Side-chain changes in a minibinder against a ribbon-helix-helix protein

The target is a ribbon-helix-helix domain-containing protein from Arenibaculum sp., possibly a single domain of it. Its binding site is mostly helical, with hydrophobic side chains bordered by charged residues and loops. The binder is an 89-residue protein with four helices. All structures and binding effects here are model predictions, and experiments might show otherwise.

Target sequence: MTDPAREDGVRMPRSANPQSQVTRTVVVRGHRTSIRMESVFWHLIESISTTEGLGVDDLLSEIDARRGQLTLTAAVRVFAVTYFKDAPPPR

Starting binder sequence: MSERARRERRERFDRILGGPDPDYGSDLARHARRVLRPDYFAGMSDAEKLRLYRAYLRILVRDLRALPPDAPPEYRRRARVLERALRER

Predicted complex (target, then binder):
Amino acid sequence: MTDPAREDGVRMPRSANPQSQVTRTVVVRGHRTSIRMESVFWHLIESISTTEGLGVDDLLSEIDARRGQLTLTAAVRVFAVTYFKDAPPPR
Amino acid sequence: MSERARRERRERFDRILGGPDPDYGSDLARHARRVLRPDYFAGMSDAEKLRLYRAYLRILVRDLRALPPDAPPEYRRRARVLERALRER
Repeated sequence: MTDPAREDGVRMPRSANPQSQVTRTVVVRGHRTSIRMESVFWHLIESISTTEGLGVDDLLSEIDARRGQLTLTAAVRVFAVTYFKDAPPPR
Repeated sequence: MSERARRERRERFDRILGGPDPDYGSDLARHARRVLRPDYFAGMSDAEKLRLYRAYLRILVRDLRALPPDAPPEYRRRARVLERALRER
């Protein structure tokens, strides 16, 4: 059961529950879509966006192009965890 | 951004989703600290970070195991590596 009121946490206060589900409407490779996933992954995606100098929509598009048979949400989760494990610290 | 920097980013992104399996099994607590380092996780103890990271790895295993049998075999290998890491302390 989805709680839409909890999704107002899109701006992500530092103390927000990282496991709460957050839905964002994004544009991925030219298509508007809604993605629902744990707020921790949105935080990781925003950090990657900043580090790489890509807007969130553009970053998600890069992930989508490489997702193969994963769903977009699954690919985002794999990407985010793997990125920080292997990537150098931000400058 | 220079052409070299764009090429390097492309190569990094290709490796992240299509490259060899990362070594998840050597030190999950250290990996949790590396992944959960942004300010959003300030105030979490190392034990809390490890618990959260293990929860995320379980989600990744679920995602990878849900793929059809003809998916690239590296995803099944990655799922097995993650499952092994989740069993170790």

Each design is compared with the current lead, initially the starting binder. Changes always refer to binder residues.

The first design changes Leu57 to Glu and Leu60 to Thr, both in helix 3. Together they are predicted to weaken binding greatly. In the lead, Leu60 rests against the target's Arg77, Val78 and Val81, while Leu57 only grazes Val81. The variant has no reliable pose. Placing a charge and a small polar group beside these valines plausibly spoils a hydrophobic patch, though neither change is tested alone.

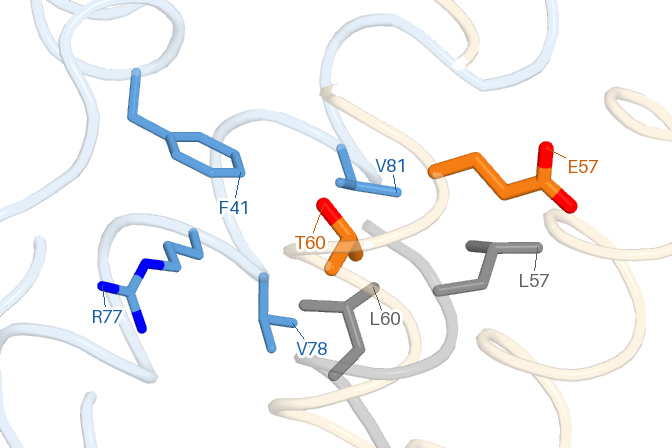
Leu60 to Thr and Leu57 to Glu near target Arg77, Val78 and Val81, with old side chains gray, new ones orange and target residues blue. Only one of the repeated predictions is pictured each time, with dashes for its possible hydrogen bonds; the text counts only contacts that most of the models share.

The next design changes Asp63 to Leu in helix 3. With leucine in place, predicted binding is far weaker than for the current lead. Asp63 packs against the target's Ala74 and forms a salt bridge with its Arg77. Leucine cannot pair with that positive charge, which may explain why the variant cannot be placed with confidence.

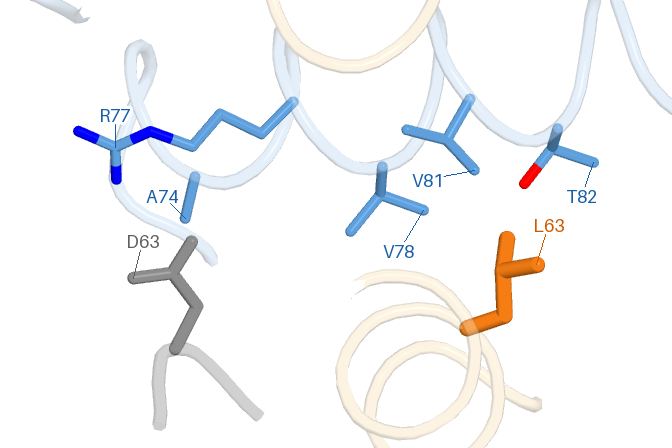
Asp63 to Leu, overlaid on the lead's pose, near target Ala74 and Arg77.

Another design combines Asp70 to Gln, in a loop, with Arg78 to Trp, in helix 4. Owing to this pair, the modelled complex weakens sharply. Asp70 only brushes the target's Gln69, and Arg78 its Val78 and Thr82. The variant yields no dependable pose, and such marginal contacts do not explain the loss.

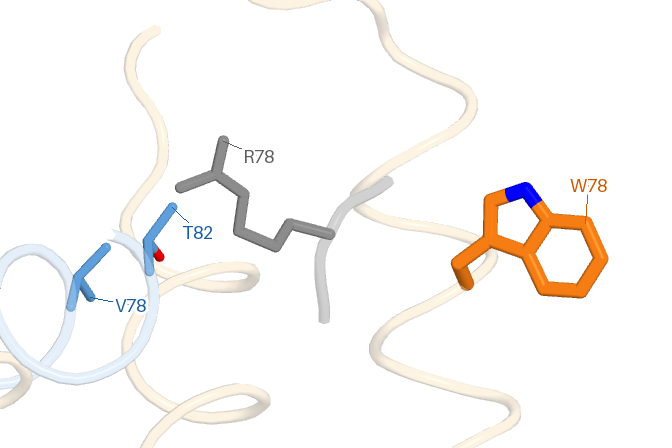
Arg78 to Trp, overlaid on the lead's pose, near target Val78 and Thr82.

The variant with Gly18 to His in helix 1 and Leu64 to Tyr in helix 3 is predicted to bind much more strongly. Gly18 has no steady contact, whereas histidine hydrogen-bonds to the backbone of the target's Arg66. Leu64 scarcely reaches the target's Leu70, but the larger tyrosine packs against both Leu70 and Val78. Meanwhile, the binder's Asp14 loses its salt bridge to target Arg66, and the binder's Arg10 comes close to that like charge. Either change could contribute to the gain, and both are carried forward as the current lead.

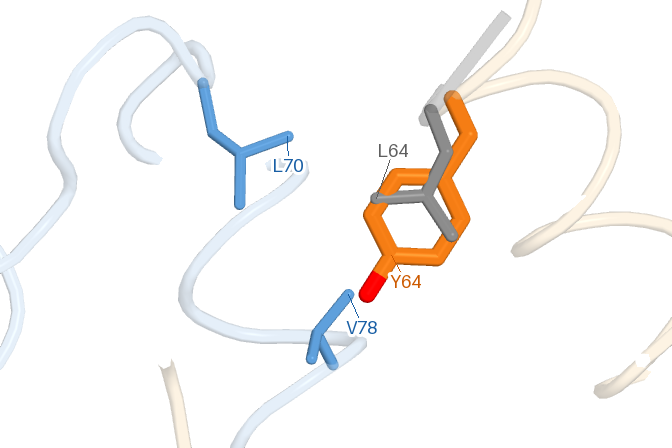
Leu64 to Tyr beside target Leu70 and Val78.

Changing Phe13 to Met in helix 1 and Glu48 to Phe in helix 3 is predicted to leave binding much as it is. Methionine keeps the phenylalanine's contacts with target Glu62 and Phe79, but trades Glu52, Leu54 and Leu59 for Ile63 and Arg66. Phe48 reaches the target's Pro4 and Glu7, where the glutamate had no steady partner. Gains and losses may cancel, and the lead stands.

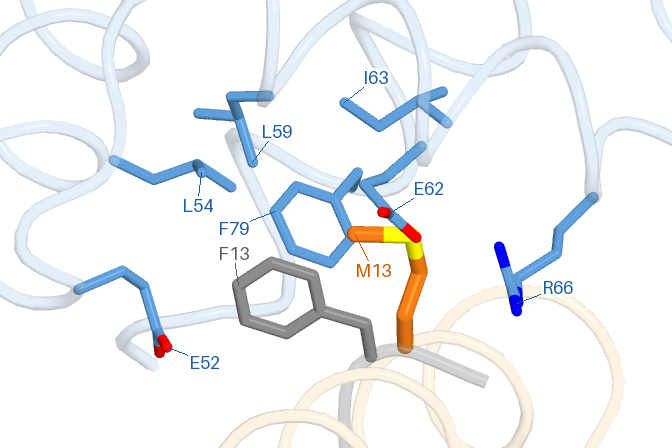
Phe13 to Met among target Glu52, Leu54, Leu59, Glu62, Ile63, Arg66 and Phe79.

With Ala79 to Leu in helix 4, predicted binding is stronger than for the current lead. Neither side chain touches the target steadily. Elsewhere, the binder's Tyr24 packs against target Val81 and hydrogen-bonds to Thr82, and the binder's Tyr75 hydrogen-bonds to the backbone of target Gln69. Leucine may act indirectly, by adjusting the binder's own packing. This design becomes the current lead.

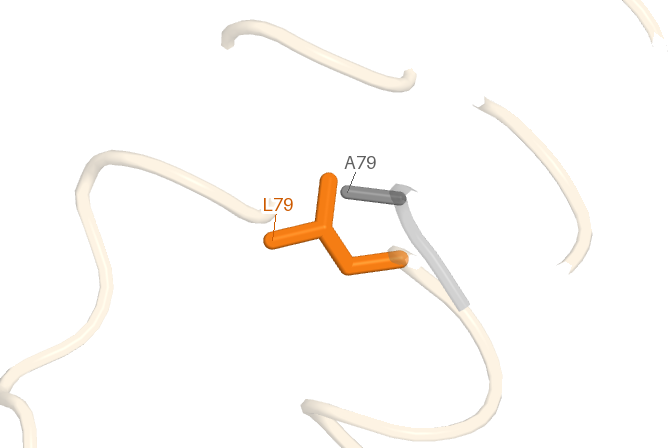
Ala79 to Leu, with no target residue near enough to be drawn.

Owing to two loop changes, Gly19 to Ile and Tyr40 to Phe, the modelled complex weakens. Position 19 has no steady target contact before or after. Tyr40 lies against the target's His43 and Ser47, while phenylalanine retains only His43. The hydroxyl may suit this polar edge, or isoleucine may strain a loop that needs glycine's flexibility. Neither change is kept.

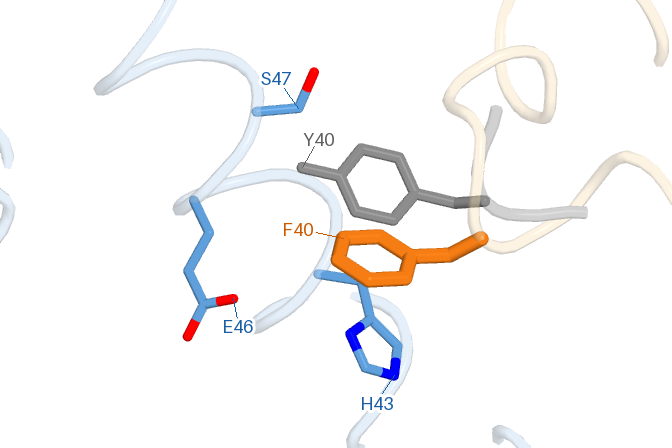
Tyr40 to Phe near target His43, Glu46 and Ser47.

The variant with Pro38 to Glu in a loop and Tyr64 to Leu in helix 3 is expected to bind less strongly. Glutamate gains a hydrogen bond to the target's Ser47, where proline had no steady contact. Leucine, however, gives up the tyrosine's packing on target Val78 and hardly meets Leu70, and the binder's Tyr75 loses its hold on target Gln69. The new bond apparently fails to offset these losses.

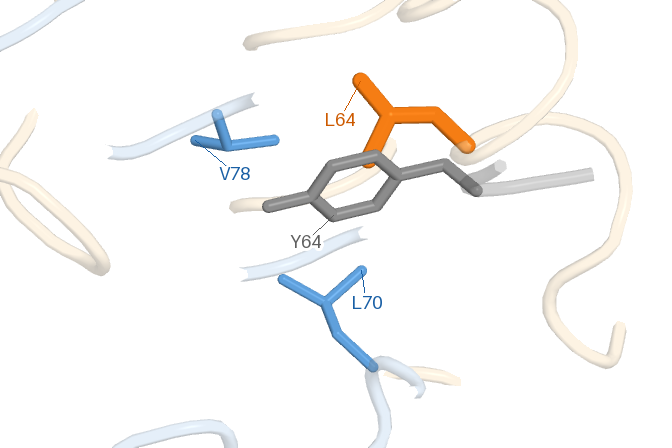
Tyr64 to Leu beside target Leu70 and Val78.

Changing His18 to Ala in helix 1 and Tyr24 to Gln in the following loop is predicted to weaken binding severely. Alanine cannot make the histidine's hydrogen bond to the backbone of target Arg66. Tyr24 packs on the target's Val81, Thr82 and Lys85 and hydrogen-bonds to Thr82, whereas glutamine merely skims Lys85. Both positions lose their hold at once, so the cost cannot be divided between them.

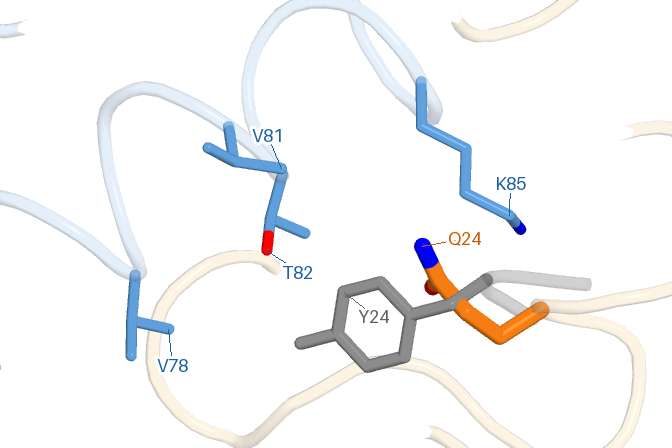
Tyr24 to Gln near target Val81, Thr82 and Lys85.

With Tyr64 to Met alone, predicted binding is far weaker than for the current lead. Methionine makes only glancing contact with the target's Leu70 and Val78, and the binder's Tyr75 again lets go of target Gln69. Since leucine also packs poorly here, hydrophobicity alone seems insufficient. A broad, rigid ring probably fills the space better and may help position Tyr75.

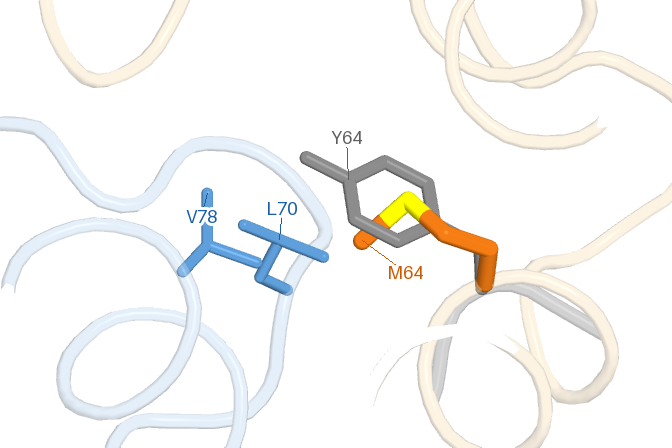
Tyr64 to Met beside target Leu70 and Val78.

Owing to Asp63 to Tyr, the modelled complex weakens greatly. Tyrosine still packs against the target's Ala74 and both packs on and hydrogen-bonds to Arg77, but the salt bridge is gone. The neighbouring binder residue Tyr64 also loses target Leu70. Taken with the leucine variant, this suggests that a neutral side chain cannot replace the negative charge, even when it offers a hydrogen bond.

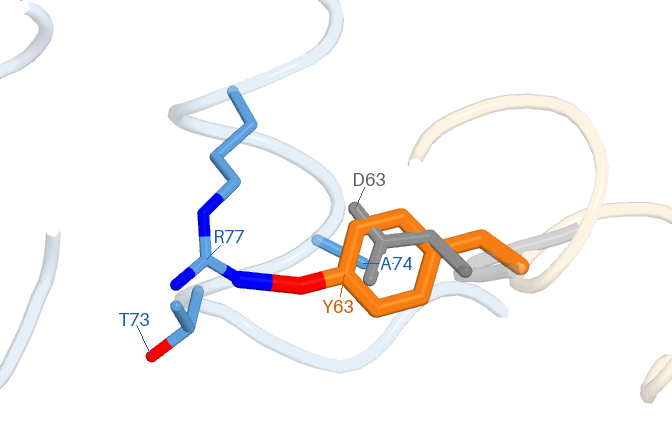
Asp63 to Tyr near target Thr73, Ala74 and Arg77.

The variant with Arg9 to Ser and Arg12 to Leu, both in helix 1, is predicted to bind much less strongly. Arg9 lies against the target's Leu54, a contact the short serine does not keep. Arg12 forms a salt bridge with target Glu52, while leucine only brushes Glu52 and Tyr83. The lost charge pairing is a likely cause, although the changes are not separated.

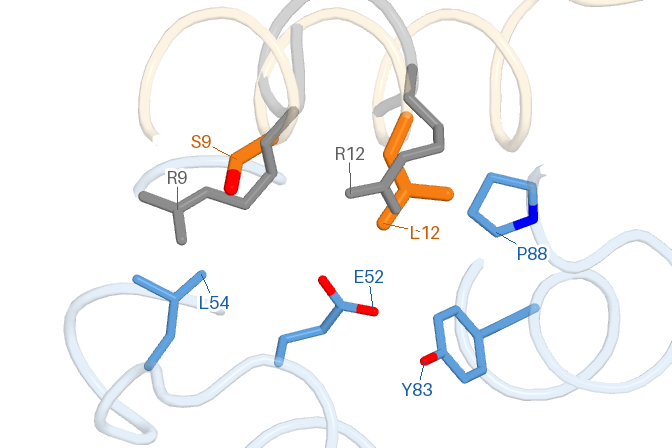
Arg12 to Leu and Arg9 to Ser near target Glu52, Leu54 and Tyr83.

Changing Ala85 to Ile in helix 4 is predicted to weaken binding. Neither residue contacts the target steadily, though the binder's Tyr75 stops packing against target Gln69. The contacts explain little here, but a β-branched side chain suits a helix less well than alanine and might disturb it.

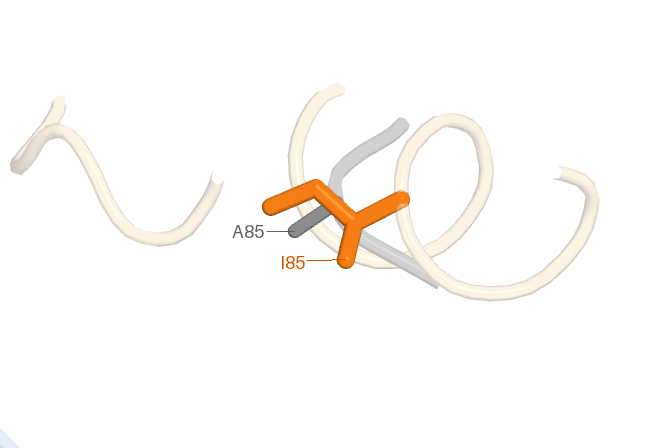
Ala85 to Ile, with no target residue near enough to be drawn.

With Asp63 to Glu in helix 3 and Tyr75 to Val in helix 4, predicted binding is weaker than for the current lead. Glutamate preserves both the packing on target Ala74 and the salt bridge to Arg77. Valine loses the tyrosine's packing on target Gln69 and Leu70 and its hydrogen bond to the Gln69 backbone. This makes position 75 the likelier source of the decline, though the longer acid at 63 could also contribute.

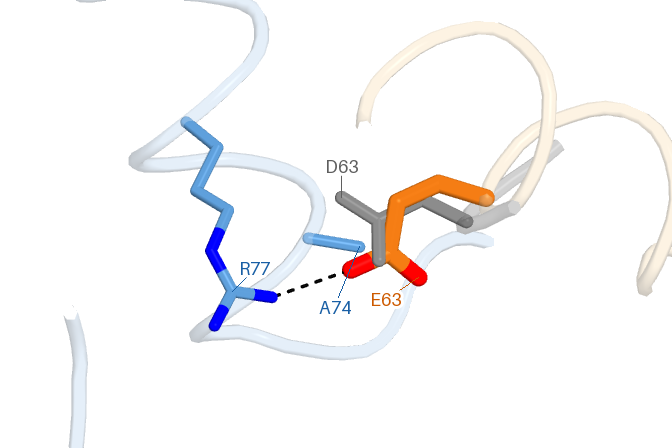
Asp63 to Glu beside target Ala74 and Arg77.

Owing to Arg10 to Ala in helix 1 and Tyr56 to Leu in helix 3, the modelled complex strengthens. Arg10 presses against the target's Arg66, and alanine removes this meeting of positive charges. Leu56 keeps the tyrosine's contacts with target Val40 and Phe41 while exchanging the polar Gln19 for Val81. Less repulsion, a better hydrophobic fit or both could be responsible. The two changes pass into the current lead.

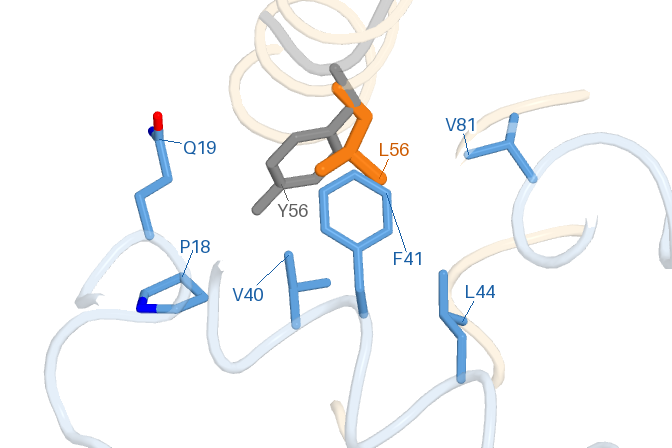
Tyr56 to Leu among target Gln19, Val40, Phe41 and Val81.

The variant with Ala55 to Gln and Leu56 to Val, both in helix 3, is expected to bind about as strongly. Glutamine packs against the target's Gln19, which alanine only grazes. Valine holds target Val40 and Phe41 but falls short of Val81. Either the new contact compensates or reaching Val81 from here matters little. The lead is retained.

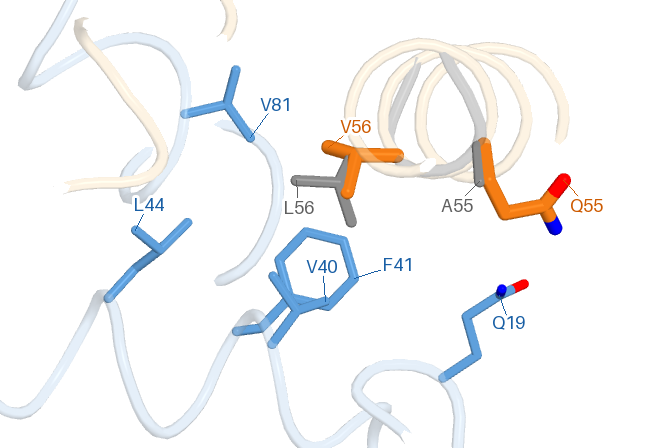
Leu56 to Val and Ala55 to Gln near target Gln19, Val40, Phe41 and Val81.

Changing Ile59 to Val in helix 3 is predicted to leave binding about the same. The shorter side chain still meets the target's Phe41 and Arg77 but no longer Glu38, and the binder's Arg62 is no longer close to the like-charged target Arg77. The extra carbon of isoleucine appears dispensable, but the lead does not change.

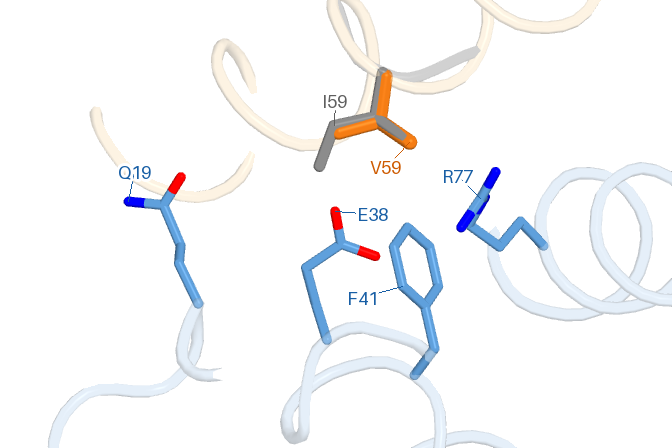
Ile59 to Val near target Glu38, Phe41 and Arg77.

The best design overall carries Arg10 to Ala, Gly18 to His, Tyr56 to Leu, Leu64 to Tyr and Ala79 to Leu. Its interface is modelled with confidence, and it is predicted to bind far more strongly than the starting binder.

Final binder sequence: MSERARRERAERFDRILHGPDPDYGSDLARHARRVLRPDYFAGMSDAEKLRLYRALLRILVRDYRALPPDAPPEYRRRLRVLERALRER

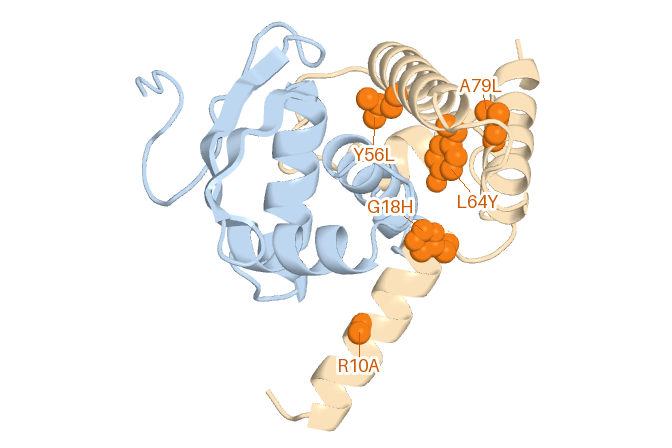
The whole final complex, with the target pale blue, the binder pale orange and side chains that differ from the start as orange spheres.

Against this target, the predictions favor hydrophobic packing along helix 3, bordered by matched charges. The clearest preferences, each tested by single changes, are an acid at binder position 63, preferably aspartate, facing target Arg77, and tyrosine at 64, covering target Leu70 and Val78. Leucine at 79 helps without steady contact, and alanine is preferred to isoleucine at 85. Isoleucine or valine serves at 59.

The evidence from paired changes is less specific. It favors leucine at binder position 60 against target Val78 and Val81, an aliphatic residue at 56 against target Val40 and Phe41, and arginines at 9 and 12 near target Leu54 and Glu52. It also supports histidine at 18 and tyrosines at 24 and 75, which hydrogen-bond to target Arg66, Thr82 and Gln69 respectively. The predictions argue against neutral residues at 63, non-aromatic replacements for the interface tyrosines at 24, 64 and 75, polar groups on the target's valine patch and, more tentatively, a positive charge beside its Arg66.